# Recognition of a DNA polymerase V subunit by a helical minibinder

A site built from β-strands and loops poses a mixed chemical problem. Its nonpolar side chains favor burial, while its backbone groups and carboxylates give up water readily only when offered new partners. Here the site belongs to the autoproteolytic subunit of translesion error-prone DNA polymerase V from Hymenobacter, and the binder is a helical protein of 76 residues.

Target sequence: MREFVVVSVLRQPVWLPFIQSLVPAGFPSPAQDHESAALDLNALLLPHPDATYLIRAYGDSMMGGEDGIRSGSLLAVDCTLEPRSNDVVIASLDGMDYTLKRLIQRPDQSWWLVPDNPTYPAIPIDTPDVFTVWGVVTHIVNETRPGKLGQYVRAR

Starting binder: SMLENNRALLEALMFAMPKKAKGNKYFIEQLKKDIRGAERKARTPEEKDFLELLRQAKRRYEKAYREAEREERAAQ

Folding the sequences together gives this model.
């Protein structure tokens, strides 16, 4: 069962205008006519570019969650972060089957890999000596007009 | 197959290996755990080939770690 596809990333700065008046900041200066903010999109999405990868979610195991992950979602995965409860992770329980799941610590202190789609089973982490996390999902990008992401993925 | 997608992940990680020794050491520790799991589970030829890919990846990260460590010491 395929749950994601790896996407290569090219790390060049992309400076874009950032309109802060749409952020609930409370400042009454909608036209800082002379000091427009700018945002480097790569720095935002890839704070640790040497250890961040892009994947596309595949299938429906993460559908229905509050994060809005669905088949085709672009996910930024940071491998330098220590995973915490409620993180979406790329993980393995056996060294061979990598999975995209939510890491959950339950009230009894046990750890589980939980799909956001409740029709799929939650899987307990019973063998921590072979449990690995290959990254924590930090950003999710969904297309509002489908079919555009393929234009930005370079074949190797 | 599922193993083909896992191969693509490992290849991407090996292509974009960290330049810092600390980052390489992190991946070495993760690969040690994956190898342990795969040694317990791998039965088919395809699964054993993937286990060997994990071992190859670990050797590549170990080499990158040694190179990064030497460069960091030389910069002190």
């Amino acid at each position: 069962m395929r749950e994601f596809v790896v996407v290569s990333v090219l790390r060049q700065p992309v400076w874009l205008p950032f309109i802060q008046s749409l952020v609930p900041a409370g400042f009454p200066s909608p036209a800082q006519d002379h000091e427009s903010a700018a945002l480097d999109l790569n720095a935002l999405l890839l704070p640790h570019p040497d250890a961040t990868y892009l994947i596309r979610a595949y299938g429906d195991s993460m559908m229905g969650g509050e994060d809005g992950i669905r088949s085709g979602s672009l996910l930024a995965v940071d491998c330098t972060l220590e995973p915490r409860s409620n993180d979406v992770v790329i993980a393995s329980l056996d060294g061979m089957d990598y999975t995209l799941k939510r890491l959950i610590q339950r009230p009894d202190q046990s750890w589980w890999l939980v799909p956001d789609n409740p029709t799929y089973p939650a899987i307990p982490i019973d063998t921590p000596d072979v449990f690995t996390v290959w990254g924590v999902v930090t950003h999710i990008v969904n297309e509002t007009r489908p079919g555009k992401l393929g234009q930005y993925v370079r074949a190797r | 197959s599922m193993l083909e997608n896992n191969r693509a992940l490992l290849e991407a990680l090996m292509f974009a290996m960290p330049k810092k020794a600390k980052g390489n050491k992190y991946f070495i520790e993760q690969l040690k755990k994956d190898i342990r799991g795969a040694e317990r589970k791998a039965r088919t030829p395809e699964e054993k080939d993937f286990l060997e890919l994990l071992r190859q990846a670990k050797r590549r990260y170990e080499k990158a770690y040694r190179e990064a460590e030497r460069e960091e010491r030389a910069a002190q």

Binding has not been measured; all structures and outcomes are computed predictions. Each mutant is compared with the parent sequence, the best design so far, and its edits are carried forward only where stated.

## Pro18→Asn/Tyr26→Met

Against the target, Pro18→Asn/Tyr26→Met is predicted to perform far worse than the parent sequence. Binder Tyr26 hydrogen-bonds to the backbone of target Val133, while loop residue Pro18 has no steady contact. The mutant cannot be placed reliably. Losing the hydroxyl, loosening the loop, or both may be responsible.

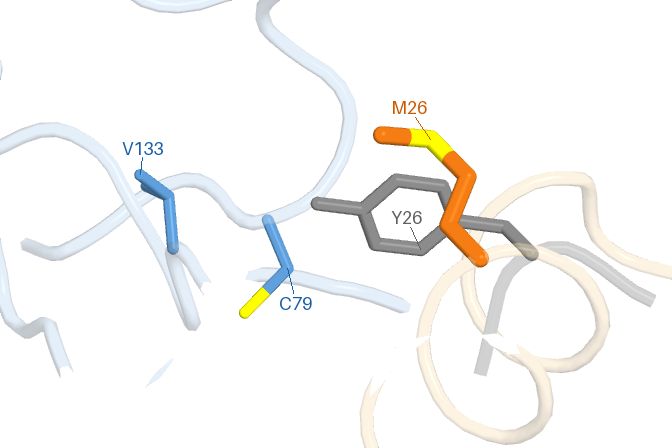
Tyr26→Met overlaid on the parent pose near target Cys79 and Val133, with the old side chain gray, the new one orange and target residues blue. Here and below, any dashes link polar atoms that lie close in one sampled model; the text follows the consensus of the predictions, so the two can differ.

## Ala16→Tyr/Lys33→Leu

The computed verdict on Ala16→Tyr/Lys33→Leu is essentially unchanged binding. Tyrosine rests against target Asp50, which alanine only grazes, and leucine takes over lysine's contact with target Thr132. That contact apparently does not need a charge.

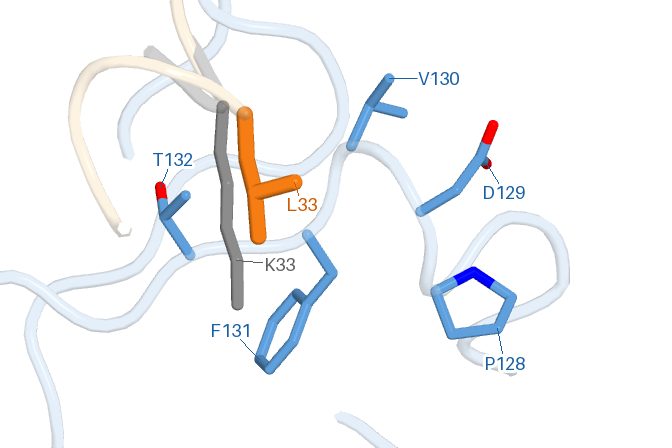
Lys33→Leu beside target residues Pro128 to Thr132.

## Asn6→Leu

Under Asn6→Leu, the interface is expected to become far weaker. In the binder's first helix, Asn6 hydrogen-bonds to the backbone of target Met96 and lies against target Tyr98. Leucine is similar in size but cannot form that bond, which may explain why no dependable binding mode emerges.

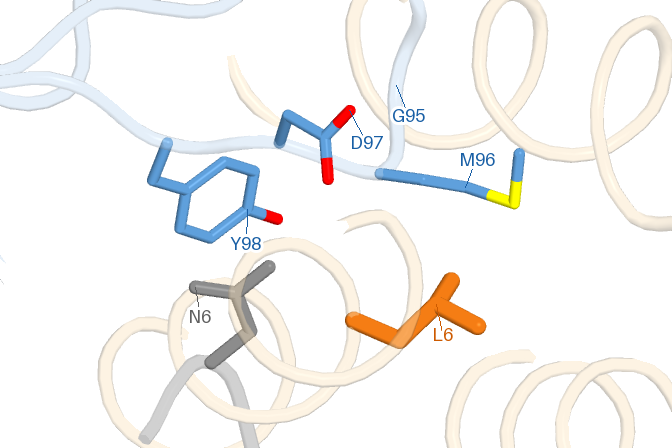
Asn6→Leu overlaid on the parent pose near target Met96 and Tyr98.

## Ala42→Val

Ala42→Val leaves the binder on par with the parent sequence in predicted binding. The loop alanine touches target Met96, whereas valine has no steady partner, so this contact seems dispensable.

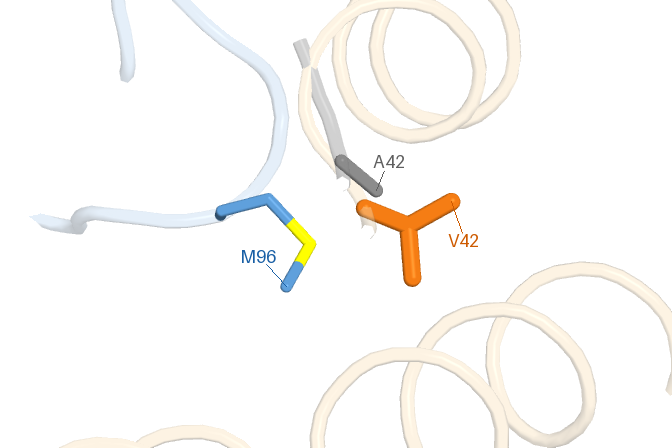
Ala42→Val with target Met96.

## Glu47→Ala

Relative to the parent sequence, Glu47→Ala makes the modelled interaction neither stronger nor weaker. Either side chain reaches target Met96 from the third helix, and binder Lys19 gains contact with target Asp50. The glutamate's charge appears to contribute little.

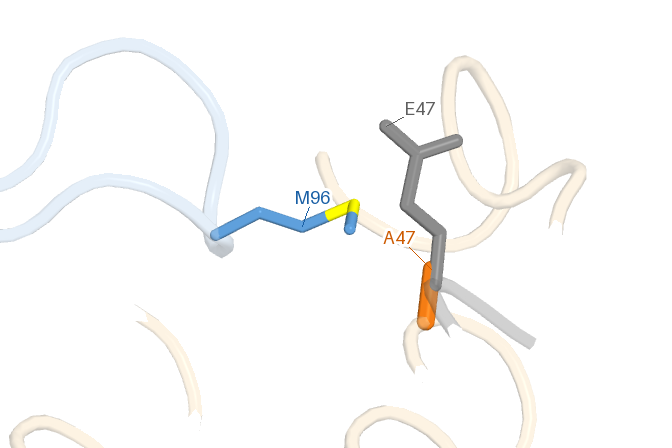
Glu47→Ala with target Met96.

## Leu13→Phe/Phe27→Leu

The predicted consequence of Leu13→Phe/Phe27→Leu is strengthened binding, and this mutant becomes the parent sequence. Binder position 13 keeps target Tyr53 and Trp134 and adds Cys79, while position 27 lets go of Cys79 and Trp134. In effect, an aromatic ring moves from the second helix to the first over the same nonpolar patch. The fit may be better, but neither edit can be credited alone.

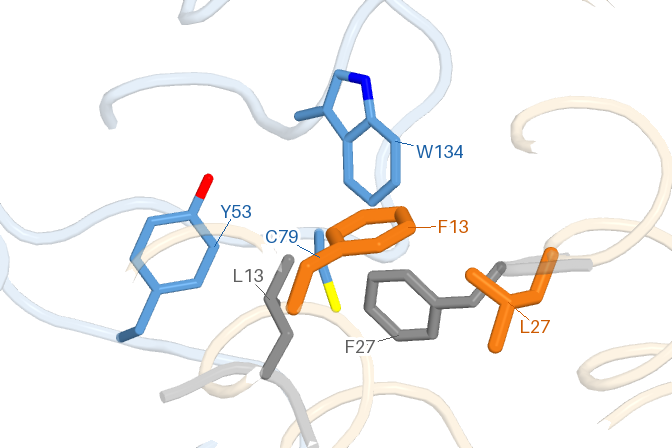
Leu13→Phe/Phe27→Leu near target Tyr53, Cys79 and Trp134.

## Arg36→His

The Arg36→His mutant performs far worse than the parent sequence in the prediction. Binder Arg36 hydrogen-bonds to the backbone of target Asp129 and leans on Val130 beside it. With histidine, the binder's placement is uncertain; the shorter, mostly neutral side chain probably cannot engage this acidic loop.

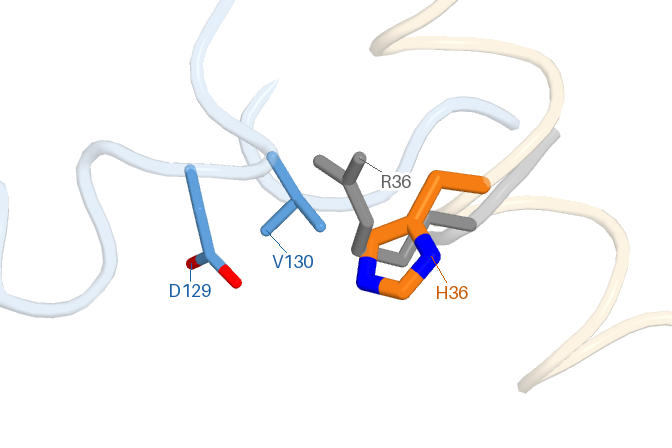
Arg36→His with target Asp129 and Val130.

## Leu31→Phe

The verdict on Leu31→Phe is improved predicted binding, and the edit is carried forward. Both residues meet target Trp134 from the second helix, but a phenyl ring plausibly suits the flat indole better. Nearby, binder Gln30 regains contact with that tryptophan and binder Tyr26 reaches target Glu82 and Pro83, although some other contacts lapse.

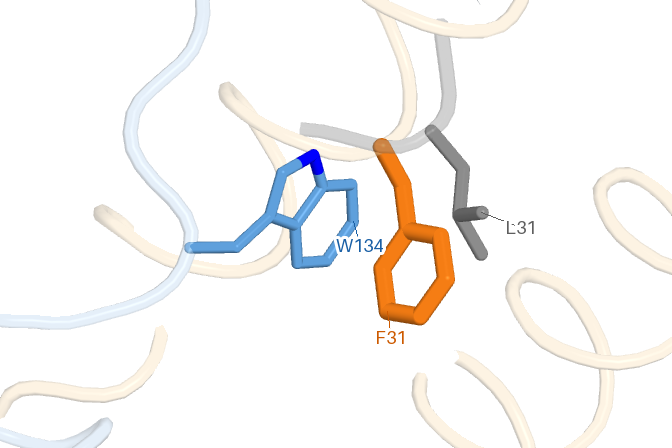
Leu31→Phe with target Trp134.

## Phe15→Lys/Ala16→Trp

Under Phe15→Lys/Ala16→Trp, the modelled interface becomes weaker. Lysine loses phenylalanine's glancing contact with target Arg11, while tryptophan settles against target Val9 and Arg11. Farther away, binder Asp34 trades its hydrogen bond to the target Met96 backbone for one to Thr132. The contacts do not show which edit is costly.

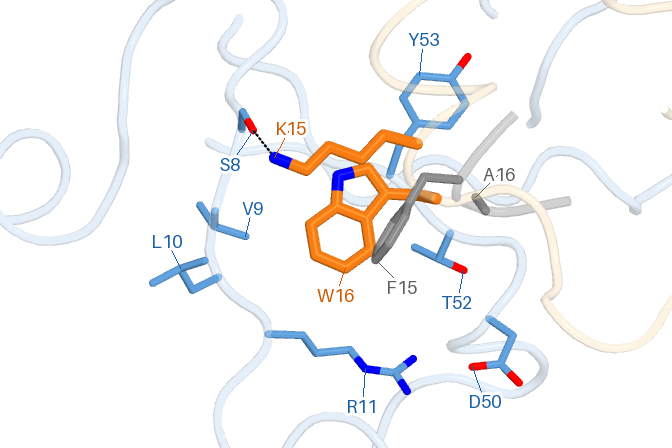
Phe15→Lys/Ala16→Trp near target Val9, Arg11 and Asp50.

## Asn5→His/Ala42→Ile

In predicted binding, Asn5→His/Ala42→Ile makes the binder far inferior to the parent sequence. Beforehand, binder Asn5 hydrogen-bonds to the strand backbone at target Phe4, and Ala42 touches target Met96; afterward, no convincing complex is found. Since valine is tolerated at position 42, suspicion falls on the lost amide, though the larger isoleucine may contribute.

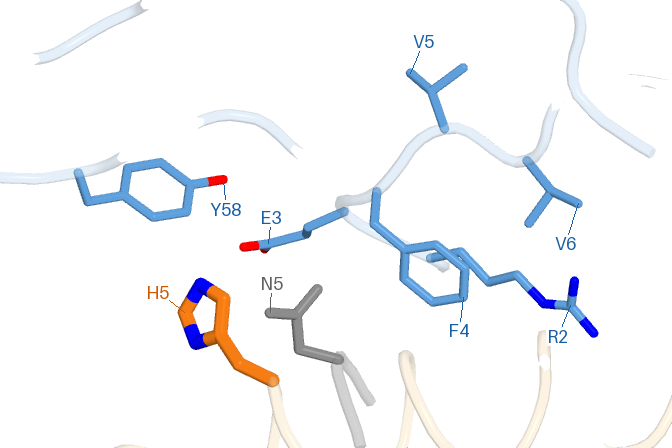
Asn5→His beside target residues Arg2 to Val6.

## Ala8→Ser

Relative to the parent sequence, Ala8→Ser makes the computed interaction far weaker. Alanine sits against target Val6, whereas serine merely brushes target Glu3 and Phe4. Binder Asn5 also loses its bond to target Phe4, and binder Leu9 leaves target Val6 and Tyr53. A hydroxyl at this nonpolar contact may unseat the first helix.

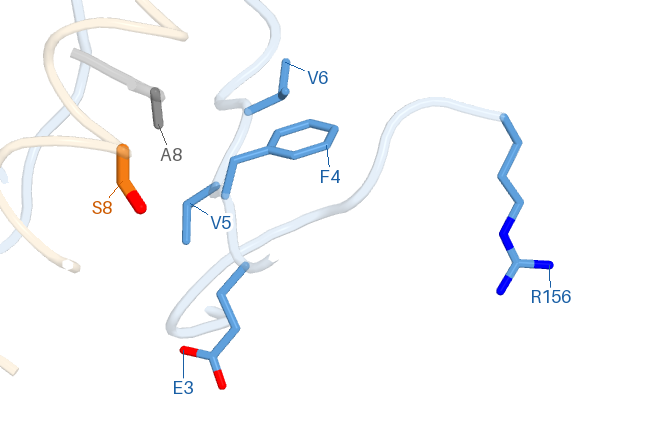
Ala8→Ser near target Glu3, Phe4 and Val6.

## Pro18→Thr/Gln30→Ser

The expected consequence of Pro18→Thr/Gln30→Ser is weakened binding. Binder Gln30 hydrogen-bonds to the target Val133 backbone and lies along Trp134; serine, seemingly too short for either, touches only target Thr132. Neither residue at position 18 has a steady contact, but an effect on loop shape remains possible.

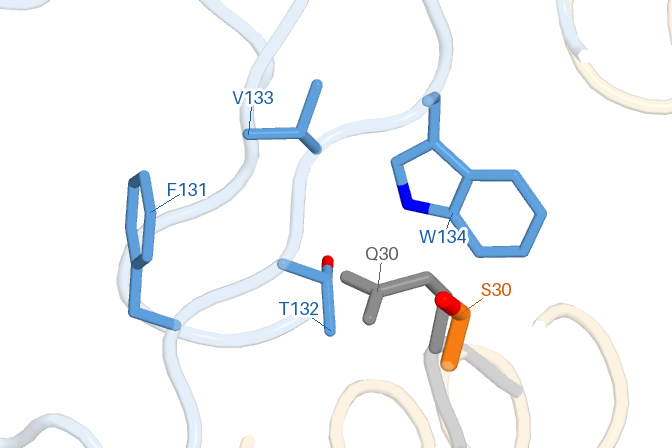
Gln30→Ser near target Thr132, Val133 and Trp134.

## Gln30→Trp

Against the target, Gln30→Trp is predicted to fare far worse than the parent sequence. Glutamine's contacts with target Val133 and Trp134 give way to an ill-defined complex. Together with the serine mutant, this suggests that the target backbone needs a slender hydrogen-bonding partner of glutamine's length.

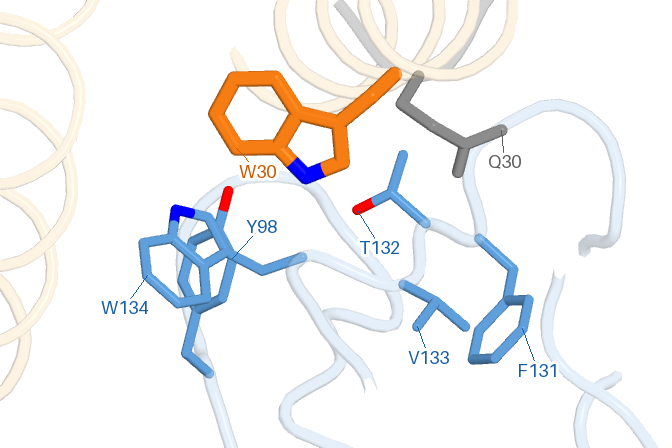
Gln30→Trp near target Tyr98, Val133 and Trp134.

## Ala12→Pro/Phe13→Leu

The modelled verdict on Ala12→Pro/Phe13→Leu is reduced binding. Binder position 12 only skims the target before and after, while Leu13 keeps target Cys79 and Trp134 but loses Tyr53. Proline lacks a backbone NH and may distort the first helix, although its effect is not isolated.

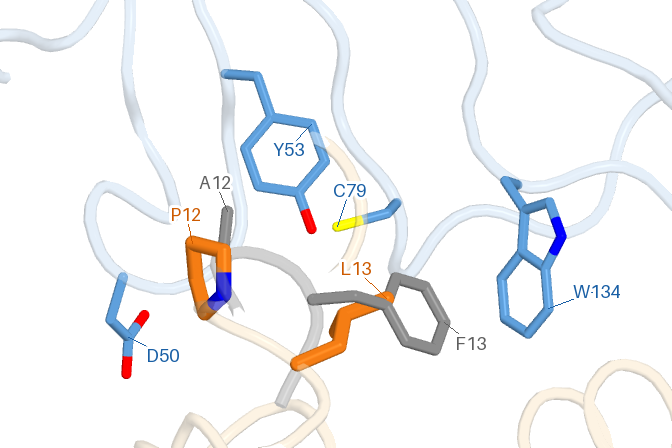
Ala12→Pro/Phe13→Leu, with the parent overlaid on the mutant pose, near target Asp50, Tyr53, Cys79 and Trp134.

## Met2→Asp/Phe13→Leu

Under Met2→Asp/Phe13→Leu, the interface is predicted to become stronger, and both edits enter the parent sequence. Methionine scarcely reaches target Asp97, whereas aspartate forms a salt bridge with target Arg2. Leucine retains phenylalanine's contacts with target Tyr53, Cys79 and Trp134, and binder Leu27 now meets Trp134 too. Charge pairing and repacking could both contribute, and the result points to proline as the preceding mutant's likelier liability.

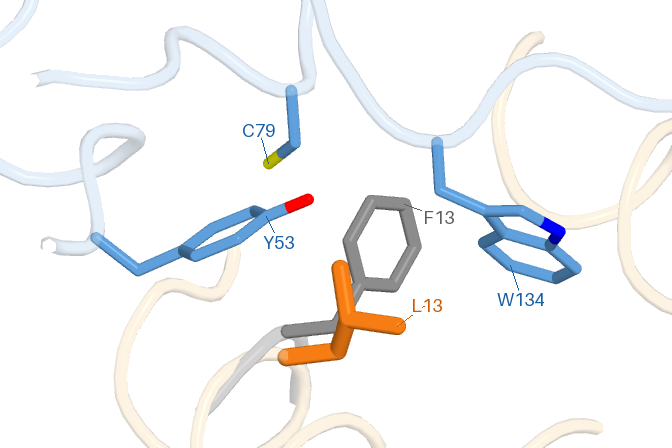
Phe13→Leu with target Tyr53, Cys79 and Trp134.

## Pro18→Ser

Pro18→Ser is expected to make the binder far inferior to the parent sequence. Proline by now rests on target Thr80, and serine finds no lasting partner. Distant contacts also go, including the bond from binder Asn5 to the target Val6 backbone, so proline's rigidity may help to position the flanking helices.

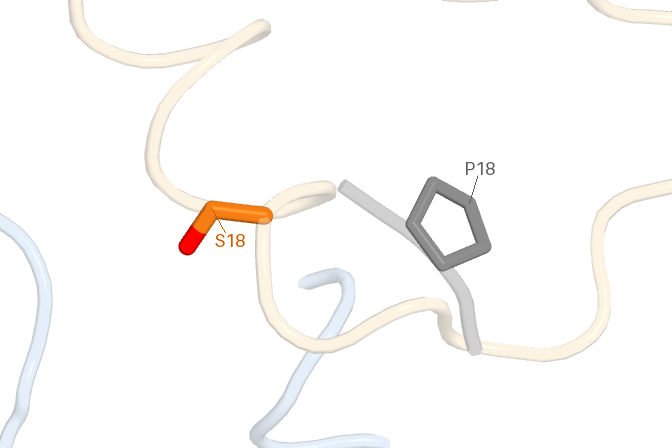
Pro18→Ser, with the parent overlaid on the mutant pose and no target residue close enough to draw.

## Leu9→Gln/Ala12→Arg

Relative to the parent sequence, Leu9→Gln/Ala12→Arg makes the predicted interaction far weaker. Binder Leu9 spans target Val6, Tyr53 and Tyr98, and binder Ala12 also touches Tyr53. In the mutant the binder shifts: glutamine hydrogen-bonds to the target Val6 backbone, arginine meets target Arg156, and binder Asn5 and Asn6 lose their bonds to the target backbone. The new bond apparently cannot repay these losses and the lost nonpolar contact.

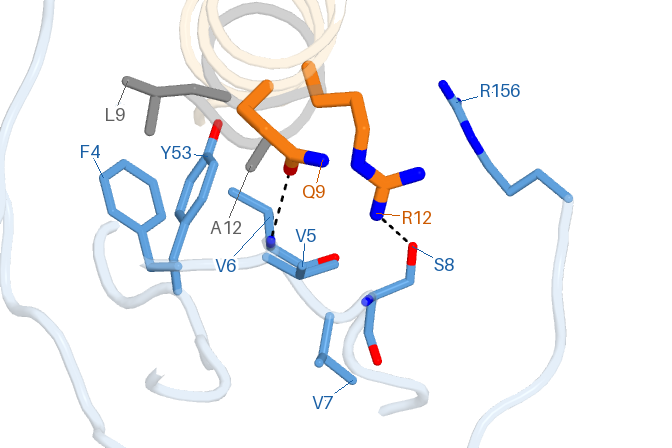
Leu9→Gln/Ala12→Arg near target Phe4, Val6, Tyr53 and Arg156.

## Leu13→Gln/Lys33→Val

The computed consequence of Leu13→Gln/Lys33→Val is greatly weakened binding. Glutamine stays against target Tyr53 and Trp134, even hydrogen-bonding to the latter, but loses Cys79. Valine keeps target Val130 and Thr132 and loses Asp129. Because an earlier mutant tolerates leucine at position 33, burying a polar amide at position 13 is the likelier cause.

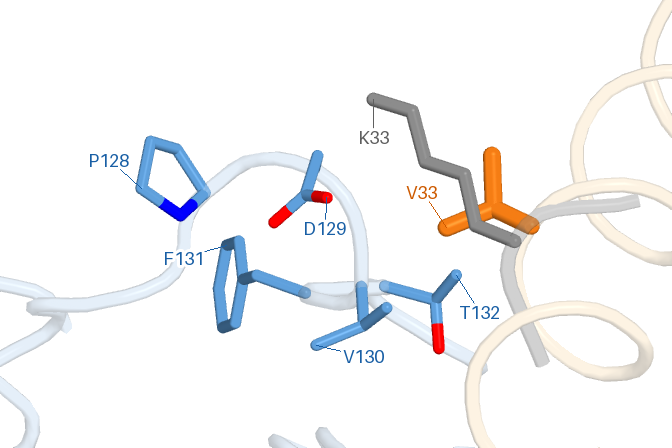
Lys33→Val near target Asp129, Val130 and Thr132.

## What the target wants from a binder

The best design overall is Met2→Asp/Phe27→Leu/Leu31→Phe, with position 13 back at leucine. It is predicted to bind far better than the starting binder, through a confidently modelled interface.

Final binder: SDLENNRALLEALMFAMPKKAKGNKYLIEQFKKDIRGAERKARTPEEKDFLELLRQAKRRYEKAYREAEREERAAQ

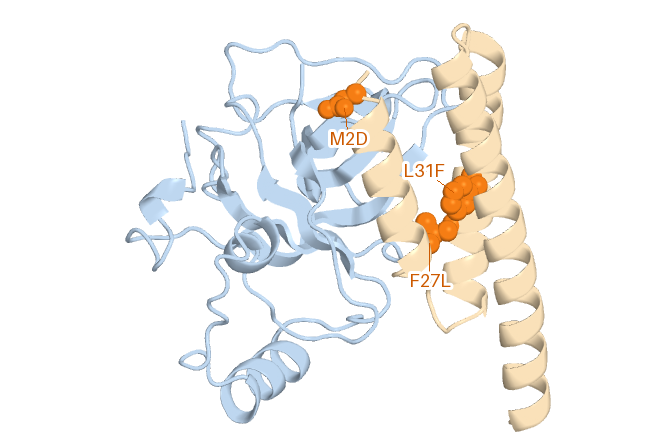
The final complex, with the target pale blue, the binder pale orange and the side chains that differ from the start as orange spheres.

The predictions favor nonpolar cover for target Val6, Tyr53, Cys79, Tyr98 and Trp134. The binder supplies it with alanine at positions 8 and 12, leucine at 9 and 27, leucine or phenylalanine at 13, and phenylalanine at 31, the only gain traced to a single edit.

Around this core, they favor side chains that hydrogen-bond to the target backbone: binder Asn5, Asn6, Tyr26, Gln30 and Arg36, with the clearest evidence at 6, 30 and 36. They also favor proline at 18 and probably an acid at 2, facing target Arg2. Binder Asp34, Arg40 and Lys41 make further polar contacts but remain untested, while positions 33, 42 and 47 tolerate some change.

The predictions disfavor polar groups in the nonpolar core, even those that gain a hydrogen bond. They also weigh against a looser loop at 18, probably against proline within the first helix, and against replacements that lack the reach or shape to bond with the target backbone.